# Nanobody variants against YjfN

The target is the uncharacterized protein YjfN from Escherichia coli O6:H1.

Target sequence: QSAEFASADCVTGLNEIGQISVSNISGDPQDVERIVALKADEQGASWYRIITMYEDQQPDNWRVQAILYA

Starting nanobody, numbered sequentially along the chain: DVQLVESGGGLVQAGGSLRLSCAASGFTSDDFYEYWGRQAPGKGREWVSGILGDGSNPAYAKSVKGRFTISRDNAKNTLYLQMNNLKPEDTALYYCARYTFGSGPRTYWGQGTQVTVSS

The predicted pose of the binder on its target:
Amino acid sequence: QSAEFASADCVTGLNEIGQISVSNISGDPQDVERIVALKADEQGASWYRIITMYEDQQPDNWRVQAILYA
Amino acid sequence: DVQLVESGGGLVQAGGSLRLSCAASGFTSDDFYEYWGRQAPGKGREWVSGILGDGSNPAYAKSVKGRFTISRDNAKNTLYLQMNNLKPEDTALYYCARYTFGSGPRTYWGQGTQVTVSS
């Protein structure tokens, strides 16, 4: 069971429990969110919100930062 | 149909400035990440700068930090890249992209606008 994406409107009432940075994500957008959701779930989060995405010096190799919520 | 259309490219001398625009239409989700990439002739594409759809959390590649500024006008659904102190190395086709979050995430691409910086 994986944490779910939270839109900006949805996070107002949620309890922020941390932030993660996930590097070396290779693939398409579905791979990005699948991997971020798994990492968020490992931290005990029910929700995540991606706040930064950038390619890390190679095409299709992403670094993502996300806020985690309970 | 969704569409991203870049404009504002052109020929400029080194040290000069340009502002690129990316007008988005047809999108229904408010949960997205938008970014600028560029591709010089004979090279792979390079991520330049990105921002969340609400205009928060701008980020920049090391090669452009301090010279370029990304922003959005959400009323116009338009992404901007203010490019200052341009260098010949900035010469490239600049394109915008939108990554939509949530159920069925997907990236959409514009056609690009050419920026040429003469020495």

All structures and outcomes here are computed rather than measured, with each effect judged from a predicted interface.

## What happens with isoleucine in place of Asn57 and lysine in place of Gly102?

Result: This nanobody is probably a poorer predicted binder than the starting design, which stays. Ile57 in CDR2 keeps the contact with target Ile51, and Lys102 in CDR3 settles against target Phe5. Binder Tyr33 gains packing but loses its hydrogen bond to the backbone of target Met53, while binder Asp31 leaves target Phe5 and Ser7. These losses may outweigh the gains.

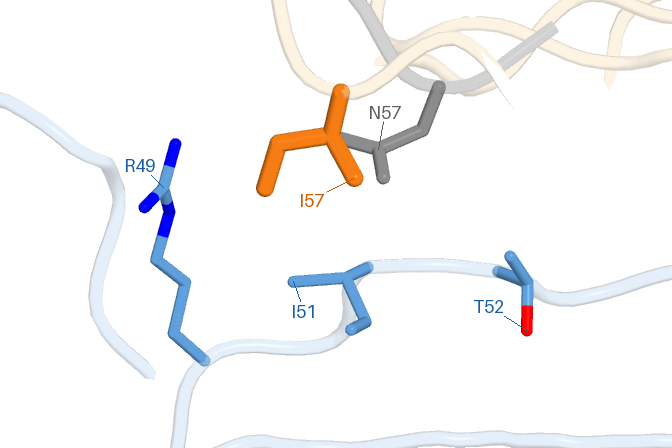
Isoleucine (orange) in place of Asn57 (gray), with target Arg49, Ile51 and Thr52 (blue). The close-ups each come from a single predicted structure, whose polar contacts are dashed; the description keeps to bonds found in a majority of the models.

## What about methionine in place of Leu52 and proline in place of Arg106?

Result: Predicted affinity increases, and both mutations are carried forward. In CDR2, Leu52 reaches only Ile51 on a target strand, whereas the longer methionine spans Ile50, Ile51 and Thr52. Arg106 only grazes target Pro29, and proline makes no lasting contact, though it may stiffen CDR3. Either mutation could be responsible.

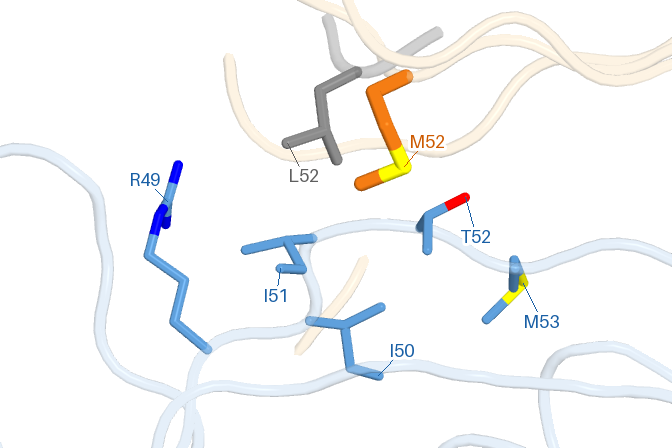
Methionine in place of Leu52, beside target residues Arg49 through Met53.

## What comes of phenylalanine in place of Tyr33 and leucine in place of Thr100?

Result: Predicted affinity roughly matches the best design so far, and neither mutation is kept. In CDR1, Phe33 still rests against target Pro29, Met53 and Trp62, but has no hydroxyl to bond with the Met53 backbone. Packing may therefore matter more than that bond. Either residue at 100 only brushes target Glu33.

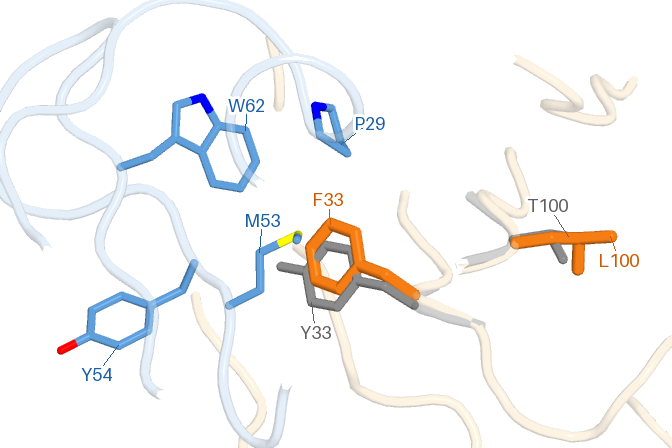
Phenylalanine in place of Tyr33 and leucine in place of Thr100, with target Pro29, Met53 and Trp62.

## What about phenylalanine in place of Tyr33 and alanine in place of Phe101?

Result: The variant is a far poorer predicted binder, with no reliable placement on the target. In CDR3, Phe101 lies against target Phe5, Glu33, Ile50 and Met53, a largely hydrophobic patch that alanine is too small to cover. Since the previous variant tolerates Phe33, alanine is the likelier cause.

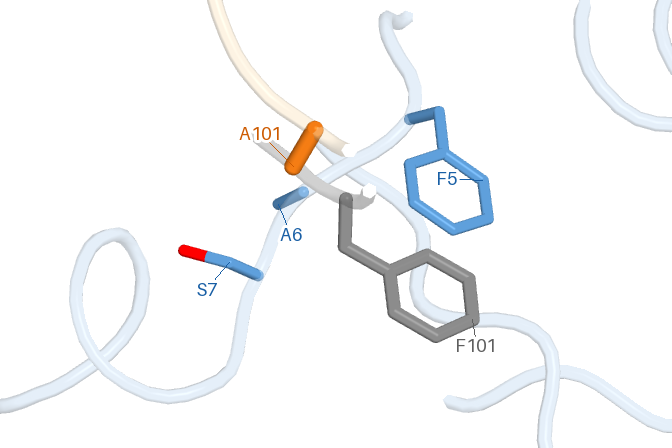
Alanine in place of Phe101 near target Phe5, Ala6 and Ser7, with the old binder overlaid on the new pose.

## What does serine in place of Tyr99 do?

Result: Predicted affinity decreases sharply. Tyr99 in CDR3 covers Pro29, Gln30 and Glu33 on a target helix and hydrogen bonds to Glu33. With the much shorter serine, the binding arrangement becomes uncertain, suggesting that this tyrosine is an anchor.

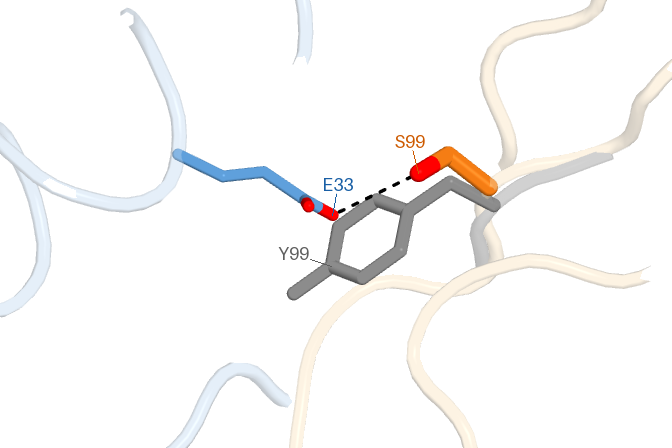
Serine in place of Tyr99 near target Glu33, with the old binder overlaid on the new pose.

## What happens with tryptophan in place of Tyr33 and lysine in place of Phe101?

Result: The pair is computed to be strongly unfavorable, and no dependable complex emerges. Both original rings touch target Met53. Lysine would bring charge to that nonpolar surface, and tryptophan adds bulk, but this variant cannot separate their effects.

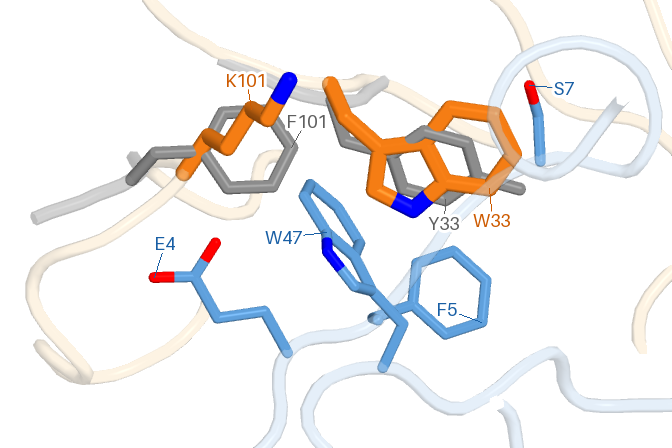
Tryptophan in place of Tyr33 and lysine in place of Phe101 near target Glu4, Phe5, Ser7 and Trp47, with the old binder overlaid on the new pose.

## What about leucine in place of Met52 and alanine in place of Gly53?

Result: Predicted affinity hardly moves, so neither is adopted. Leucine keeps target Ile51 but gives up Ile50 and Thr52, while binder position 53 still makes no consistent contact. New contacts, from binder Tyr35 to target Trp62 and binder Gly104 to target Gln30, may compensate.

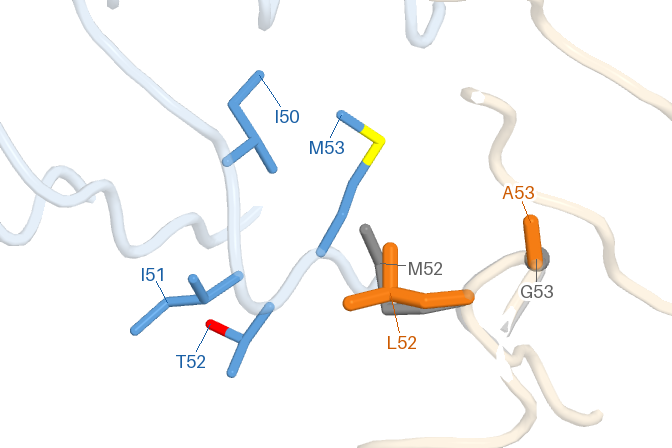
Leucine in place of Met52 and alanine in place of Gly53, beside target Ile50 through Met53.

## What comes of phenylalanine in place of Met52 and glycine in place of Pro105?

Result: This is a better predicted binder and becomes the best design so far. Phenylalanine's broad ring keeps methionine's strand contacts and adds target Met53. In CDR3, where Pro105 has no stable contact, the more flexible glycine forms a backbone hydrogen bond to target Gln30. Both changes could contribute.

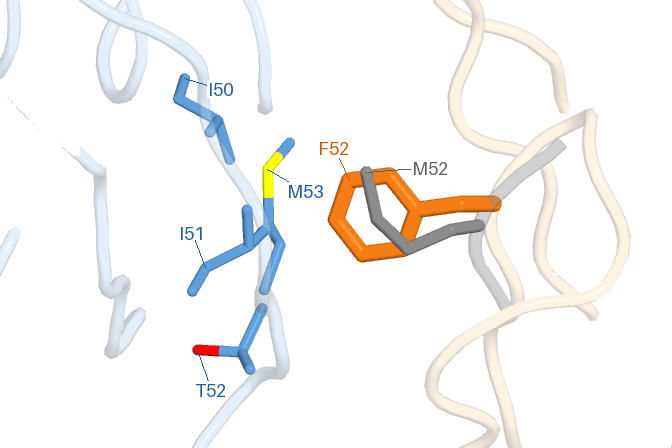
Phenylalanine in place of Met52, beside target Ile50 through Met53.

## What does serine in place of Thr107 do?

Result: The mutation is computed to be about neutral and is set aside. Thr107 in CDR3 skims target Asp28, Pro29 and Gln30; the smaller serine skims only Pro29. A new salt bridge from framework Arg45 to target Asp28 brings no evident benefit.

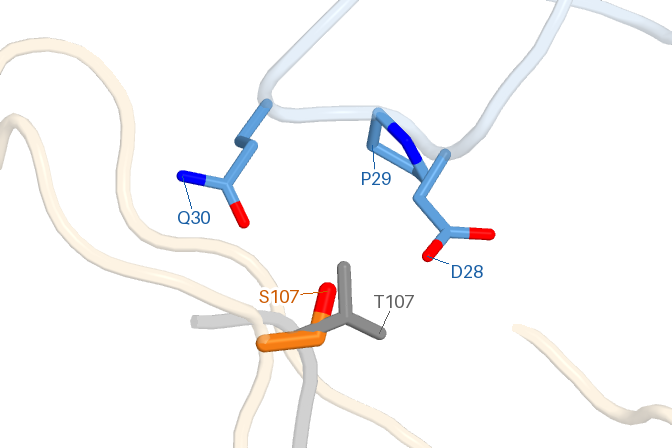
Serine in place of Thr107, near target Asp28, Pro29 and Gln30.

## What happens with leucine in place of Phe52 and valine in place of Thr100?

Result: Predicted affinity stays about level, and the best design so far stands. Leucine retreats to target Ile51 alone, while valine, like threonine, hardly reaches target Glu33. Binder Asn57 trades its hydrogen bond to target Ile51 for packing against Thr52. The contacts do not explain why reduced coverage costs so little.

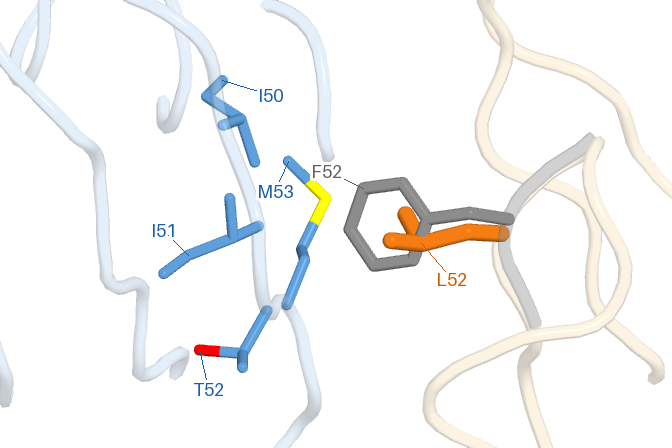
Leucine in place of Phe52, beside target Ile50 through Met53.

## What does proline in place of Thr107 do?

Result: The mutation is computed to be favorable and is carried forward. Threonine's glancing contacts give way to packing against Asp28 in a target loop, and binder Tyr33 gains contact with target Pro29. Proline restricts the backbone, so it may also hold CDR3 in a suitable shape, which serine would not.

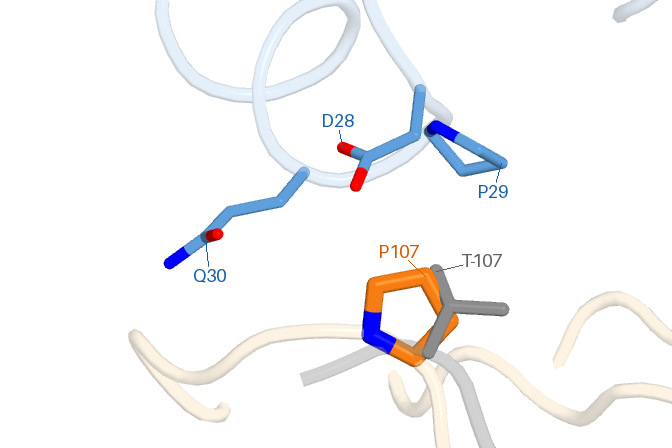
Proline in place of Thr107, near target Asp28, Pro29 and Gln30.

## What about phenylalanine in place of Tyr99 and tyrosine in place of Phe101?

Result: Predicted affinity decreases greatly. Phe99 keeps the helix packing but loses the hydrogen bond to target Glu33. Tyr101 keeps target Phe5, Glu33 and Met53 but loses Ile50. Removing a hydroxyl from a polar partner, adding one at a hydrophobic patch, or both could explain the drop.

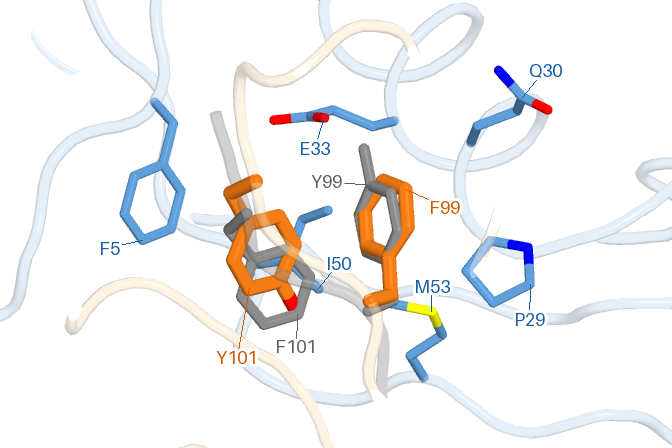
Phenylalanine in place of Tyr99 and tyrosine in place of Phe101, with target Phe5, Pro29, Glu33, Ile50 and Met53.

## How does leucine in place of Phe101 fare?

Result: The variant is a comparable predicted binder, and Phe101 stays. Leucine retains only target Phe5 among the ring's partners. Set beside the alanine, lysine and tyrosine variants, this suggests that a sizeable nonpolar side chain matters more than aromaticity.

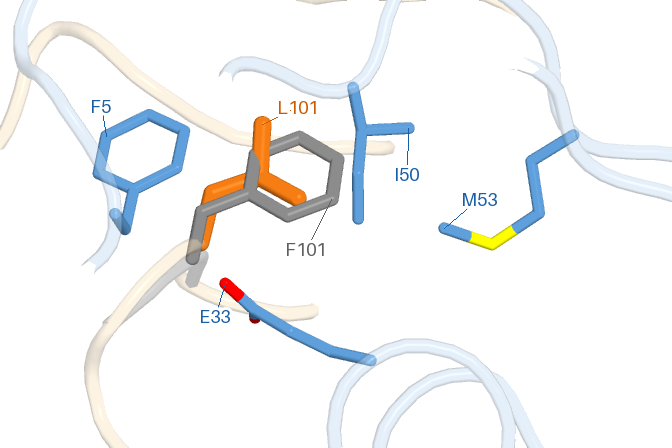
Leucine in place of Phe101, with target Phe5, Glu33, Ile50 and Met53.

## What comes of leucine in place of Phe52 and aspartate in place of Asn57?

Result: Together they give a poorer predicted binder. Leucine again touches only target Ile51. Asn57's hydrogen bond to the target backbone at Ile51 disappears; aspartate instead bonds to it at Met53 and touches Thr52. Leucine is tolerated earlier, so burying aspartate's charge against the strand is a plausible cost.

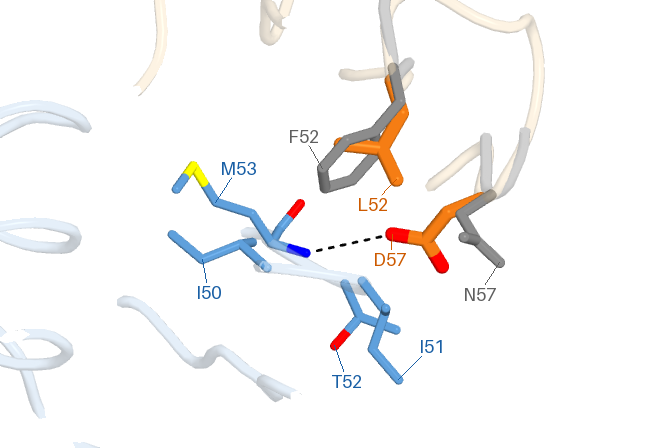
Leucine in place of Phe52 and aspartate in place of Asn57, beside target Ile50 through Met53.

## What happens with tryptophan in place of Tyr33 and alanine in place of Pro106?

Result: There is little change in predicted affinity, and neither is kept. Tryptophan preserves packing with target Pro29, Met53 and Trp62 without tyrosine's hydrogen bond. Either residue at 106 only grazes target Gln30. This tolerance points to Lys101 as the likelier problem in the earlier tryptophan variant.

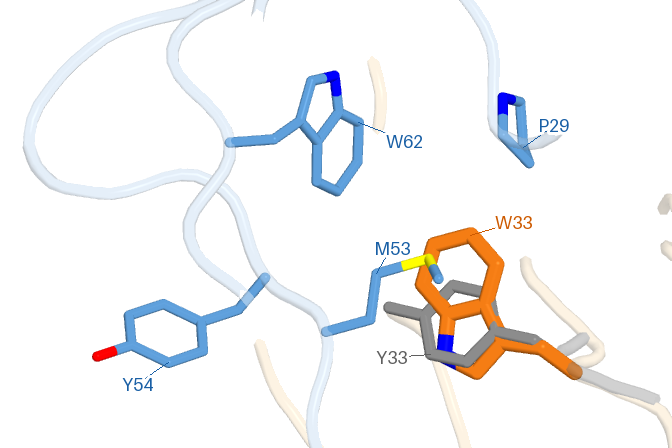
Tryptophan in place of Tyr33, with target Pro29, Met53, Tyr54 and Trp62.

## How does methionine in place of Phe52 fare?

Result: Predicted affinity is essentially unchanged, and Phe52 stays. Methionine holds target Ile50 and Ile51 but releases Thr52 and Met53. This isolated reversal suggests that Gly105 may account for more of the earlier joint gain than Phe52.

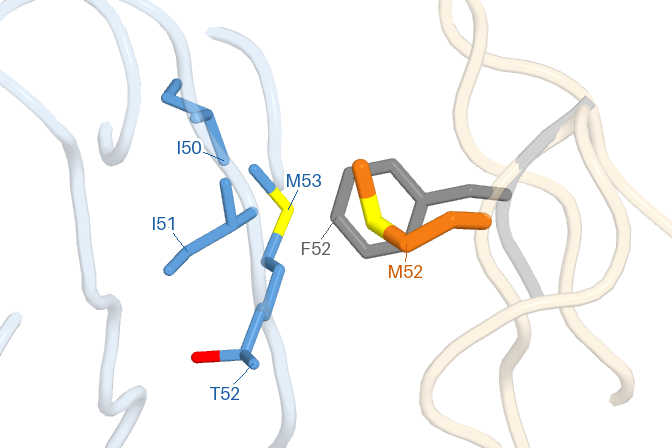
Methionine in place of Phe52, beside target Ile50 through Met53.

## What does leucine in place of Tyr33 do?

Result: The mutation is computed to be unfavorable. Leucine still meets target Pro29, Met53 and Trp62, but the bond to the Met53 backbone goes, as does the salt bridge from binder Asp31 to target Arg49. Phenylalanine and tryptophan manage without that backbone bond, so the missing flat ring is a likelier explanation.

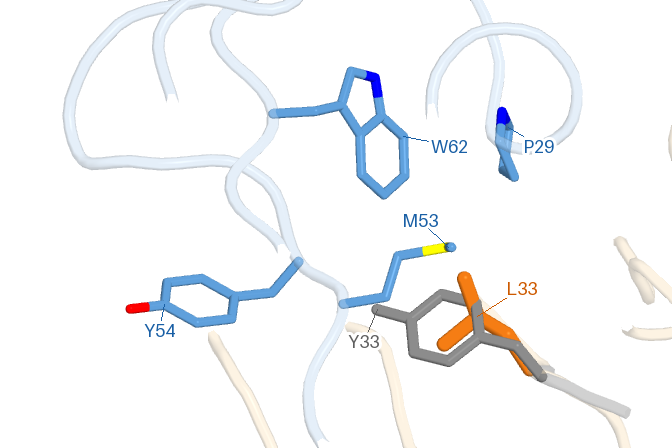
Leucine in place of Tyr33, with target Pro29, Met53, Tyr54 and Trp62.

## What about leucine in place of Tyr35 and asparagine in place of Thr100?

Result: The pair is computed to be roughly neutral and is not adopted. Tyr35 in CDR1 leans on target Pro29, whereas leucine only brushes Pro29 and Trp62. Position 100 remains at the fringe of target Glu33. Both binder positions appear peripheral.

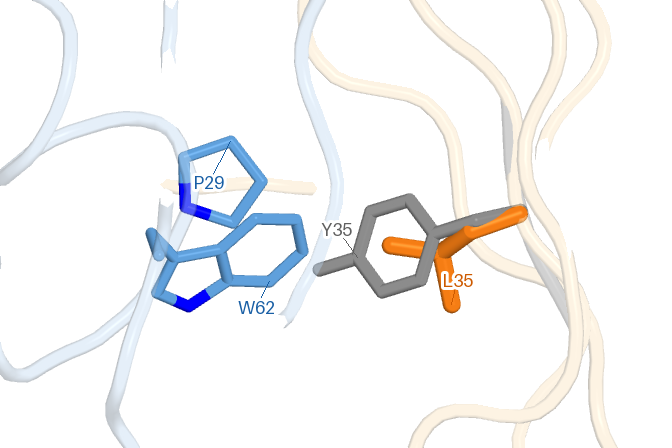
Leucine in place of Tyr35, near target Pro29 and Trp62.

## The final design

The best design overall is a far better predicted binder than the start. It carries phenylalanine in place of Leu52, glycine in place of Pro105, and prolines in place of Arg106 and Thr107.

Final sequence: DVQLVESGGGLVQAGGSLRLSCAASGFTSDDFYEYWGRQAPGKGREWVSGIFGDGSNPAYAKSVKGRFTISRDNAKNTLYLQMNNLKPEDTALYYCARYTFGSGGPPYWGQGTQVTVSS

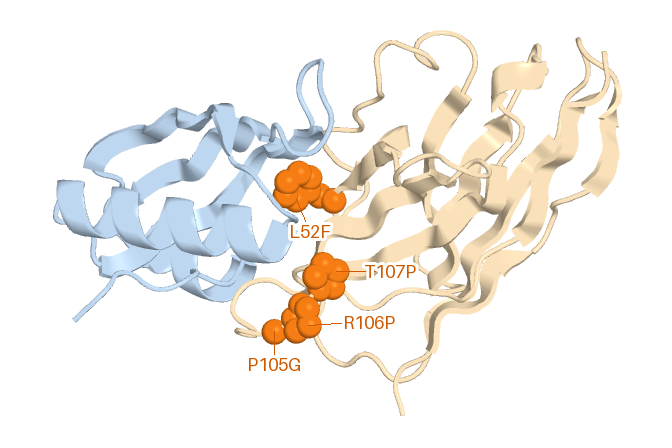
The final complex, with the target pale blue, the binder pale orange and side chains that differ from the start as orange spheres.

## What YjfN wants from a binder

The predictions favor tyrosine at binder position 99, covering the target helix and bonding to its Glu33, and phenylalanine or leucine at 101, against target Phe5. They also favor an aromatic ring at 33, facing target Pro29, Met53 and Trp62. Along the target strand around Ile51, binder position 52 accepts several hydrophobic side chains, while asparagine appears preferable at 57. In CDR3, proline is favored at 107, and possibly glycine at 105.

The predictions argue against serine at 99 and leucine at 33. From paired mutations, they also caution against tiny or charged residues at 101, isoleucine or aspartate at 57, and exchanging the rings at 99 and 101.